Client: The site has an eye-catching phenylalanine, set on a loop next to a group of helices. The target is the CID domain of human Pcf11, a pre-mRNA cleavage complex 2 protein, and the design is a 63-residue minibinder.

Target: AREDACRDYQSSLEDLTFNSKPHINMLTILAEENLPFAKEIVSLIEAQTAKAPSSEKLPVMYLMDSIVKNVGREYLTAFTKNLVATFICVFEKVDENTRKSLFKLRSTWDEIFPLKKLYALDVRVNSLD

Starting binder: MSSKEVLEKVAESYKKIRKAPSYKEALKLYKELDEFFRENYKFTYSFDDLDRFEEAVELLKNQ

Folding the sequences together gives this model.
């Protein structure tokens, strides 16, 4: 049921330790199939961005991007809620090359996330840069 | 394909890639796994460095 689906998702998510395109696509497909549990899955993904080692954070950010762009719906609303905190937590802890990748992701979000959230994100990033 | 079957497909493919006799064969298998997703689902995600399959295969074989 719900607990088993979330446990299986979490286990696979913890194994996403490098930029594996098939792994990210698999986790996106599983997120779509588990749409009723979107809040729980978003919470798992957000927790993973925080707890993963710095070198393993970017694949998780790519996963978030994939889910909002390819599934959207309840996932968009759920990820939007903590978008700024999630992005900043990752941005503070990663190297310059990864920050470049994060800026590339941000550059694709103007039509994805609400403008108010993106302005808040940009203000926070500028204060840290 | 069910959630369980997708999980098993990727896990089995990773095992074959890690056991491949050469980097060239590992890369071929990785590309075939990518093709599987493109052919069987209505969307596939790509962004920037995710298309650098050689780097991904090197990391996978060394794990």
């Amino acid at each position: 049921a719900r607990e088993d689906a979330c446990r299986d998702y979490q286990s696979s998510l913890e194994d996403l330790t490098f930029n594996s395109k098939p792994h990210i696509n698999m986790l996106t497909i599983l997120a779509e199939e588990n749409l009723p549990f979107a809040k729980e899955i978003v919470s798992l993904i957000e927790a993973q961005t925080a707890k993963a080692p710095s070198s393993e954070k970017l694949p998780v950010m790519y996963l978030m991007d994939s889910i909002v762009k390819n599934v959207g719906r309840e996932y968009l609303t759920a990820f939007t809620k903590n978008l700024v905190a999630t992005f900043i937590c990752v941005f503070e802890k990663v190297d310059e090359n990864t920050r470049k990748s994060l800026f590339k992701l941000r550059s694709t979000w103007d039509e994805i996330f609400p403008l108010k959230k993106l302005y808040a994100l940009d203000v926070r990033v500028n204060s840290l840069d | 394909m069910s959630s369980k079957e997708v999980l098993e497909k990727v896990a089995e493919s990773y095992k074959k890639i890690r056991k491949a006799p050469s980097y060239k064969e590992a890369l071929k298998l990785y590309k075939e796994l990518d093709e599987f997703f493109r052919e069987n689902y209505k969307f596939t995600y790509s962004f920037d460095d995710l298309d650098r399959f050689e780097e991904a295969v090197e990391l996978l074989k060394n794990q």

How do they meet?

Consultant: That residue is target Phe18, and the binder's third helix lies against it. The first two helices cover target Pro22 and Met26, while a long binder loop runs past target Ile29, Asn70 and Tyr62. All these structures and binding effects are computed, and it would take experiments to confirm them.

Client: With the starting design as the incumbent, what does D49Q do in that loop?

Consultant: Predicted affinity falls. Binder Asp49 hydrogen-bonds to target Asn19 and Tyr62, whereas glutamine still rests on Tyr62 but makes neither bond. The short carboxylate probably suits these donors better than a longer, neutral amide.

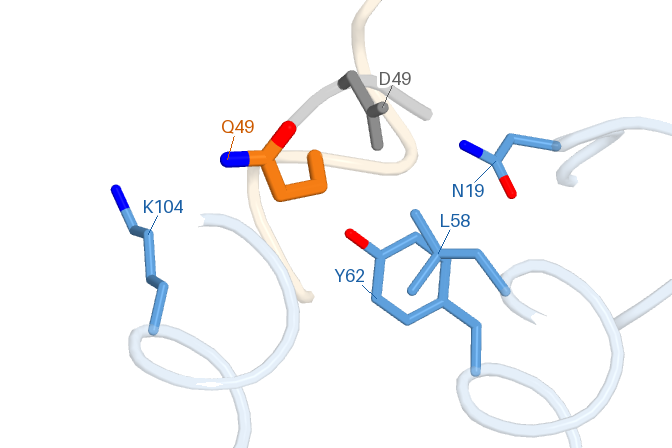
D49Q near target Asn19 and Tyr62, with the old side chain gray, the new one orange and target residues blue. Throughout, dashed lines are the polar contacts of just the one model drawn; the text counts only contacts that most of the models share.

Client: And S3K, in the first helix?

Consultant: It is far inferior by the score. Binder Ser3 hydrogen-bonds to target Glu33 through both backbone and side chain. Lysine lies against target Leu30 and Glu33 without forming a salt bridge, and the distant bridge from binder Asp48 to target Lys104 disappears. A long side chain may fit poorly here, even beside an opposite charge.

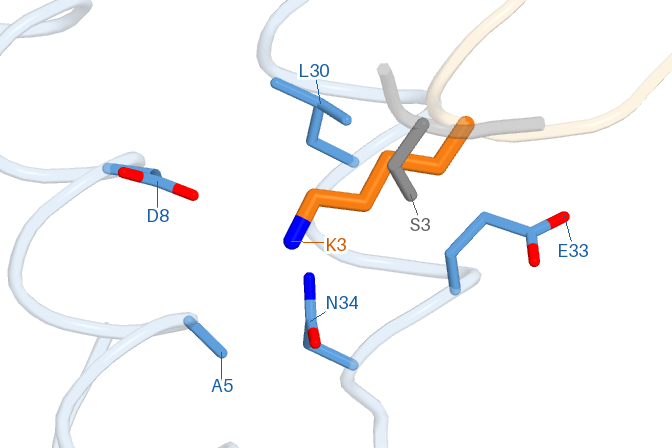
S3K beside target Leu30 and Glu33.

Client: How does Y41L+T44Q+D48N+L50M fare?

Consultant: It is predicted to weaken binding greatly. Binder Asn48 gives up the salt bridge to target Lys104. Elsewhere in the loop, Met50 keeps leucine's partners, Leu41 adds target Asn25, and Gln44 gains a backbone hydrogen bond to target Asn70. The lost charge pair may contribute, but four simultaneous replacements leave the cause open.

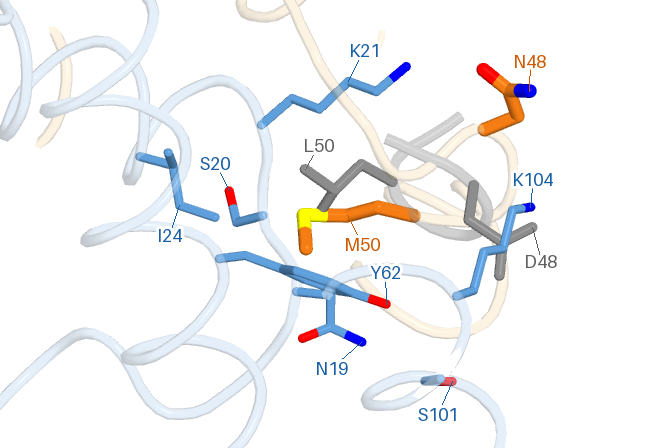
L50M and D48N with target Asn19, Lys21, Tyr62 and Lys104.

Client: What about F43L+Y45S, also in the loop?

Consultant: The predicted effect is probably negative. Binder Tyr45 spans target Ile24, Tyr62, Asp65 and Ser66; the much smaller serine instead meets target Lys69 and makes a backbone hydrogen bond to Asn70. Binder Leu43 trades target Thr28 for Asn25. Removing both rings plausibly leaves this surface less well covered.

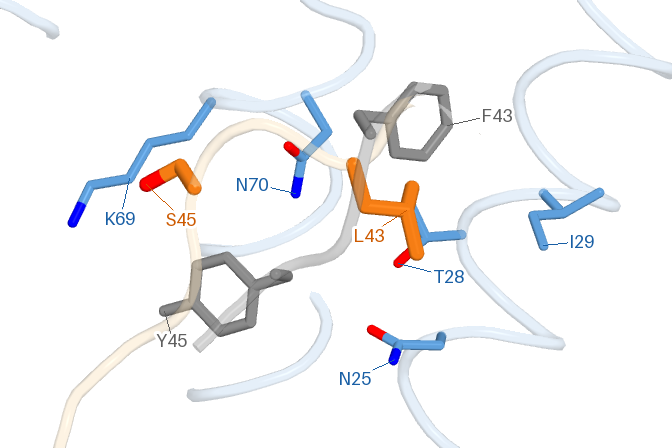
Y45S and F43L near target Asn25, Lys69 and Asn70, with the old binder laid onto the new pose.

Client: What comes of Y14F+D34N, in the first and second helices?

Consultant: The pair is inferior by the score. Without its hydroxyl, binder residue 14 loses a hydrogen bond to target Ser20 and leans on His23. Binder Asn34 touches target Pro22 but cannot keep aspartate's salt bridge to Lys21. Two polar links go at once, and this trial cannot separate their effects.

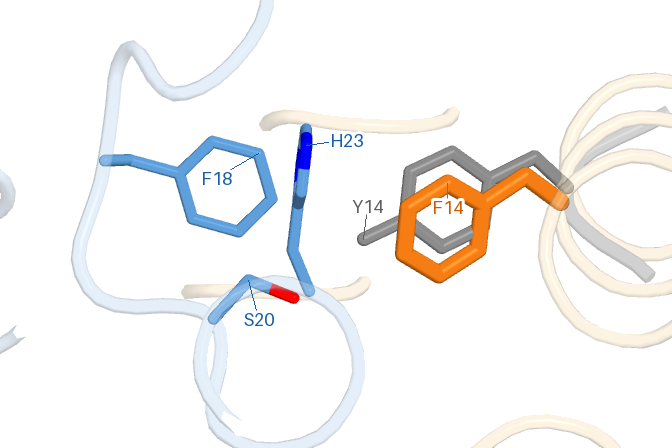
Y14F among target Phe18, Ser20 and His23.

Client: And F43L alone?

Consultant: Predicted affinity falls. Binder Leu43 retains target Thr28, Ile29 and Asn70 and adds Asn25, so its own contacts do not explain the decline. Farther away, binder Gln63 leaves target Phe18.

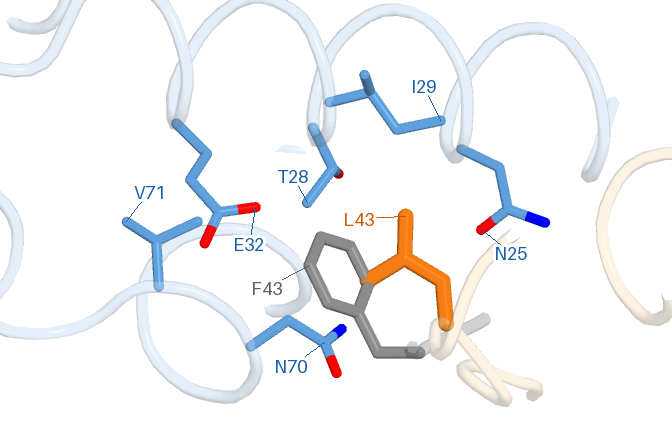
F43L with target Asn25, Thr28, Ile29 and Asn70.

Client: Staying in the loop, what does Y41F+S46A do?

Consultant: Predicted affinity hardly moves, and the starting design remains the incumbent. Binder Phe41 rests on target Ile29 as tyrosine does, and residue 46 only skims target Lys21 before and after. Neither of the removed hydroxyls hydrogen-bonds to the target in the incumbent, which may be why their loss matters little here.

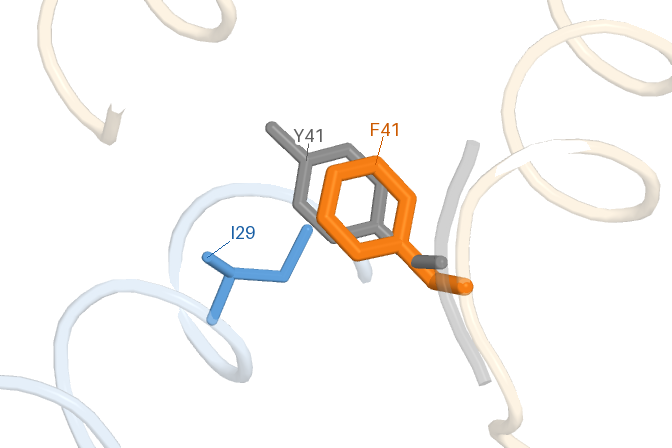
Y41F next to target Ile29.

Client: The next trial is D34N+F43L+F47I+L59A. How does it compare?

Consultant: It is superior by the score, and all four replacements enter the incumbent. In the loop, binder Ile47 keeps target Tyr62 and Leu105 while releasing Lys104 and Thr108. In the third helix, Ala59 still reaches target Phe18. Binder Asn34 again trades target Lys21 for Pro22, Leu43 trades target Thr28 for Asn25, and Ser46 gains a hydrogen bond to target Lys69. A compact hydrophobic residue may suit position 47, though nothing isolates it. Notice that F43L, unfavorable alone, can belong to a favorable combination.

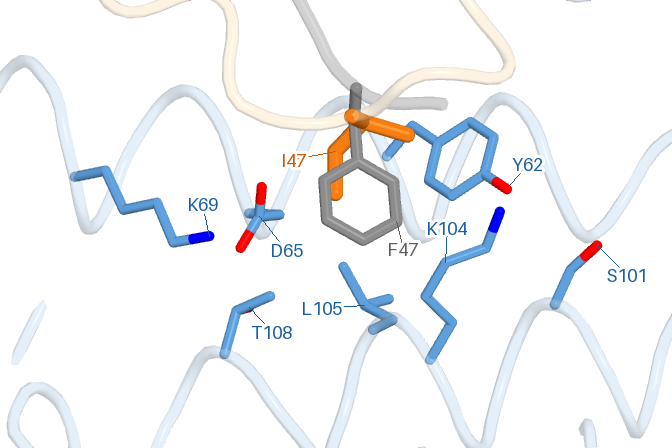
F47I with target Tyr62, Lys104, Leu105 and Thr108.

Client: What happens with S3A+L7K, both in the first helix?

Consultant: Predicted affinity rises, and both are carried forward. Binder Lys7 keeps leucine's contact with target Met26 and adds a hydrogen bond to Ser12, as suits a hydrocarbon stem with a polar tip. Binder Ala3 gives up its hydrogen bond to target Glu33 and nestles against Leu30 and Glu33. That bond seems dispensable here, which suggests that lysine's trouble at position 3 is size or charge.

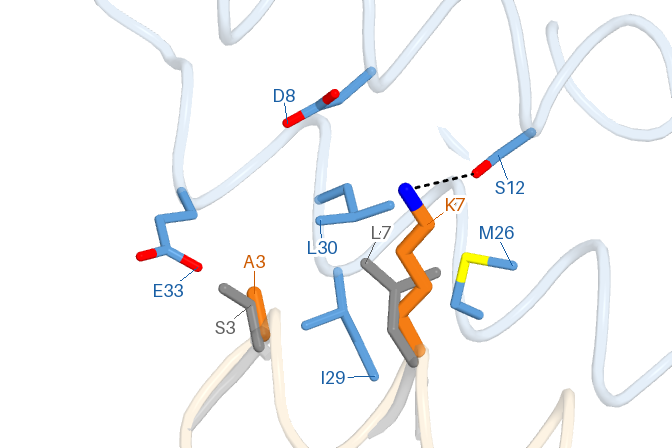
L7K and S3A with target Ser12, Met26, Leu30 and Glu33.

Client: And K7N+L33W+N34F+Q63M?

Consultant: The predicted effect is strongly negative. The binder cannot be placed reliably, so there are no new contacts to interpret. In the incumbent, Leu33 and Asn34 both sit against target Pro22, while Lys7 and Gln63 hydrogen-bond to target Ser12 and Thr17, respectively. Two large rings might crowd the proline, but that is conjecture.

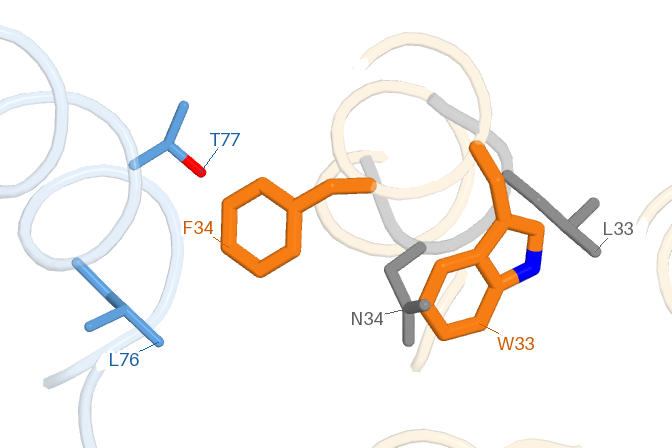
N34F and L33W with target Leu76 and Thr77, the old binder laid onto the new pose.

Client: What does F37L+L50G+E58R+A59K give?

Consultant: Predicted affinity falls sharply. Binder Leu50 sits among target Asn19, Lys21, Ile24 and Tyr62, and glycine, having no side chain, abandons them all. In the second helix, Leu37 no longer reaches target Ile29. Binder Lys59 stays on target Phe18, and position 58 has no lasting partner either way. Lost hydrophobic packing at 50 and 37 is a likely explanation.

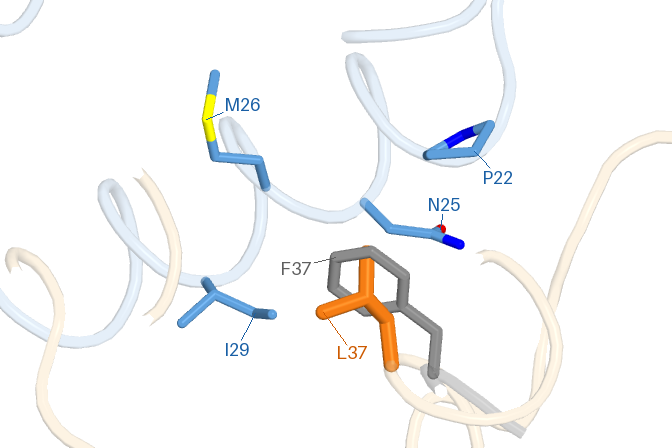
F37L facing target Pro22, Asn25, Met26 and Ile29.

Client: How about K7H?

Consultant: It is about level by the score, so Lys7 stays. Histidine keeps the contact with target Met26 but drops the hydrogen bond to Ser12. That argues against crediting this bond alone for the gain from S3A+L7K.

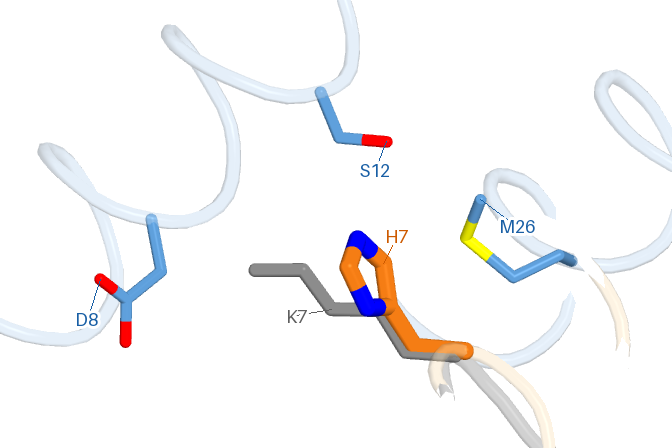
K7H near target Asp8, Ser12 and Met26.

Client: And L43F+Y45N+L50I+A56S?

Consultant: Predicted affinity is essentially unchanged, and the incumbent stands. Binder Phe43 has the same partners as leucine. Asn45 retains only target Ser66, without tyrosine's hydrogen bonds, and Ile50 holds target Asn19 and Tyr62 but loses Lys21 and Ile24. Binder Ser56 remains on target Phe18 and adds a hydrogen bond to the Asn19 backbone. Gains may be offsetting losses.

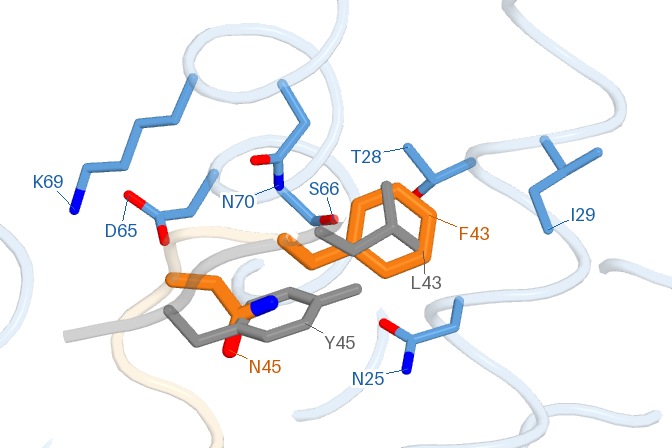
Y45N and L43F with target Asn25, Ile29, Ser66 and Asn70.

Client: What is the result of I47W+L50E?

Consultant: It is predicted to weaken binding. Binder Glu50 finds no stable partner, while Trp47 keeps target Tyr62 and exchanges Leu105 for Ile24. A carboxylate is costly to bury, so it may be unsuited to leucine's partly nonpolar niche, although tryptophan's bulk could also disturb the loop.

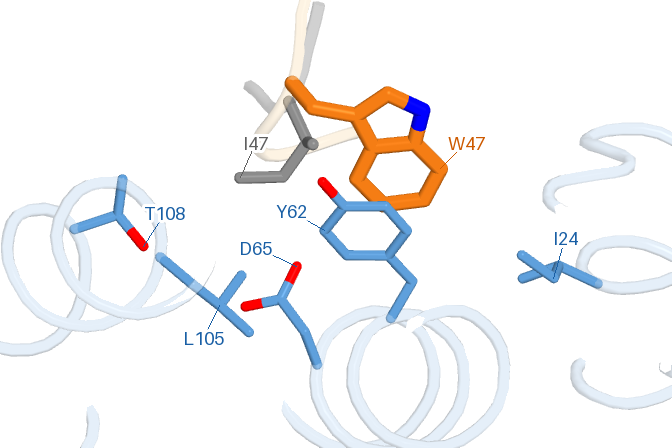
I47W among target Ile24, Tyr62 and Leu105.

Client: What about Y14F by itself?

Consultant: Predicted affinity rises slightly, and Phe14 joins the incumbent. The hydrogen bond to target Ser20 gives way to contacts with target Pro22 and His23, whose rings may be better company for a plain aromatic side chain. The earlier decline with Y14F+D34N may therefore reflect D34N or the different background.

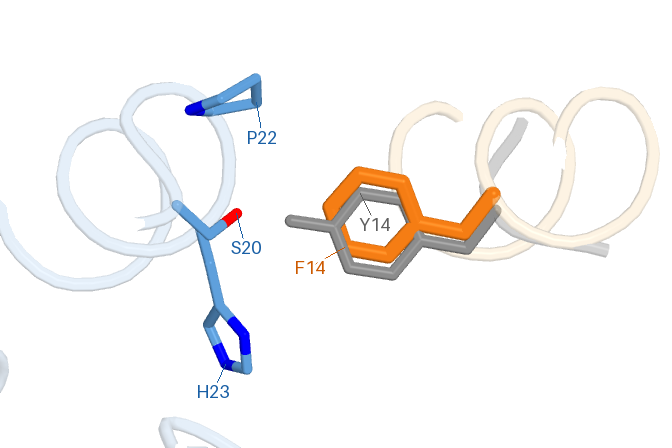
Y14F beside target Ser20, Pro22 and His23.

Client: How does A11I+F37L+Y41F+Y45S do?

Consultant: It is inferior by the score. Binder Leu37 keeps only target Pro22, losing Asn25 and Ile29, and Ser45 keeps only a touch on target Ser66. Binder Phe41 stays on target Ile29, while Ile11, like alanine, makes no persistent contact. Shrinking the aromatic residues at 37 and 45 is the likeliest cost.

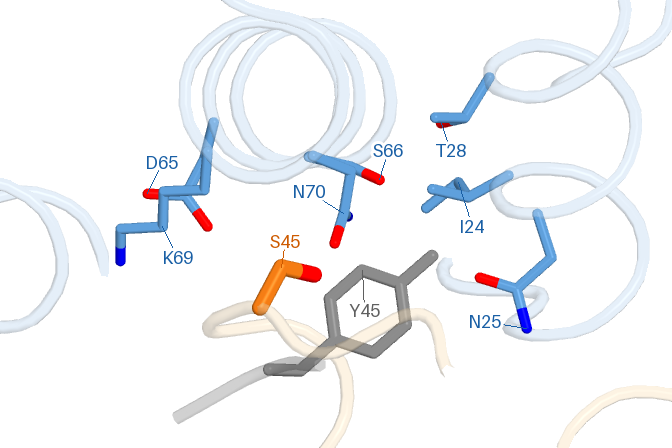
Y45S near target Ile24, Asn25 and Ser66.

Client: And Y41F alone?

Consultant: The predicted effect is neutral, so Tyr41 remains. Either ring rests on target Ile29, suggesting that the hydroxyl adds little.

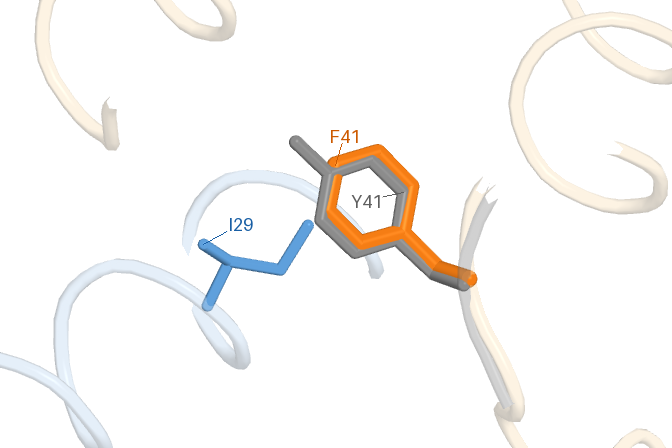
Y41F against target Ile29.

Client: What does S46A do alone?

Consultant: Predicted affinity falls, and binder Ser46 is kept. Both serine and alanine merely graze target Lys69 and Thr108, so the contacts offer no clear reason. Since Y41F+S46A is about neutral in the starting design, the effect of S46A may depend on its surroundings.

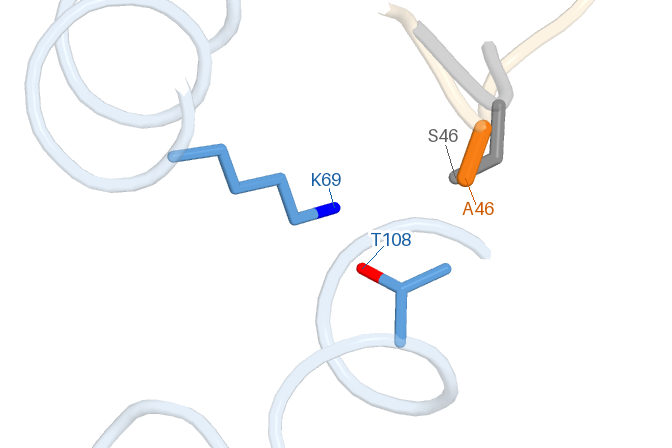
S46A with target Lys69 and Thr108.

Client: Which design is best overall?

Consultant: The one carrying S3A+L7K+Y14F+D34N+F43L+F47I+L59A. It is far superior to the start by the score, and its interface is predicted with confidence.

Final binder: MSAKEVKEKVAESFKKIRKAPSYKEALKLYKELNEFFRENYKLTYSIDDLDRFEEAVEALKNQ

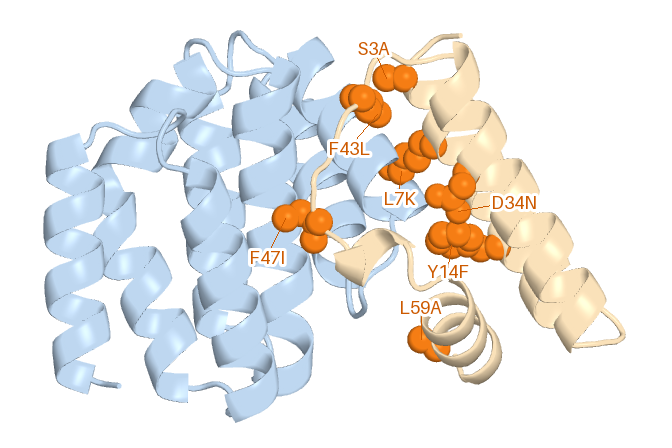
The final complex, with the target pale blue, the binder pale orange and side chains that differ from the start as orange spheres.

Client: So what does this target want from a binder?

Consultant: The predictions favor broad hydrophobic coverage with a few well-placed polar groups. On the binder's helices, that means a small residue at 3 beside target Glu33, a side chain at 7 that reaches target Met26, and phenylalanines at 14 and 37 around target Pro22. Binder Ala56, Ala59 and Leu60 cover target Phe18.

In the loop, they favor Ile47, Asp49 and Leu50 around target Tyr62, the aspartate supplying hydrogen bonds and its neighbors nonpolar packing. Either tyrosine or phenylalanine serves at binder position 41, and Ser46 is worth keeping. So is Tyr45, although asparagine is tolerated in one combination.

They disfavor lysine at 3 and glutamine at 49. Less certainly, since these come only in combinations, they also disfavor glycine or glutamate at 50, leucine at 37, serine at 45, loss of the charge at 48, and large rings at both 33 and 34.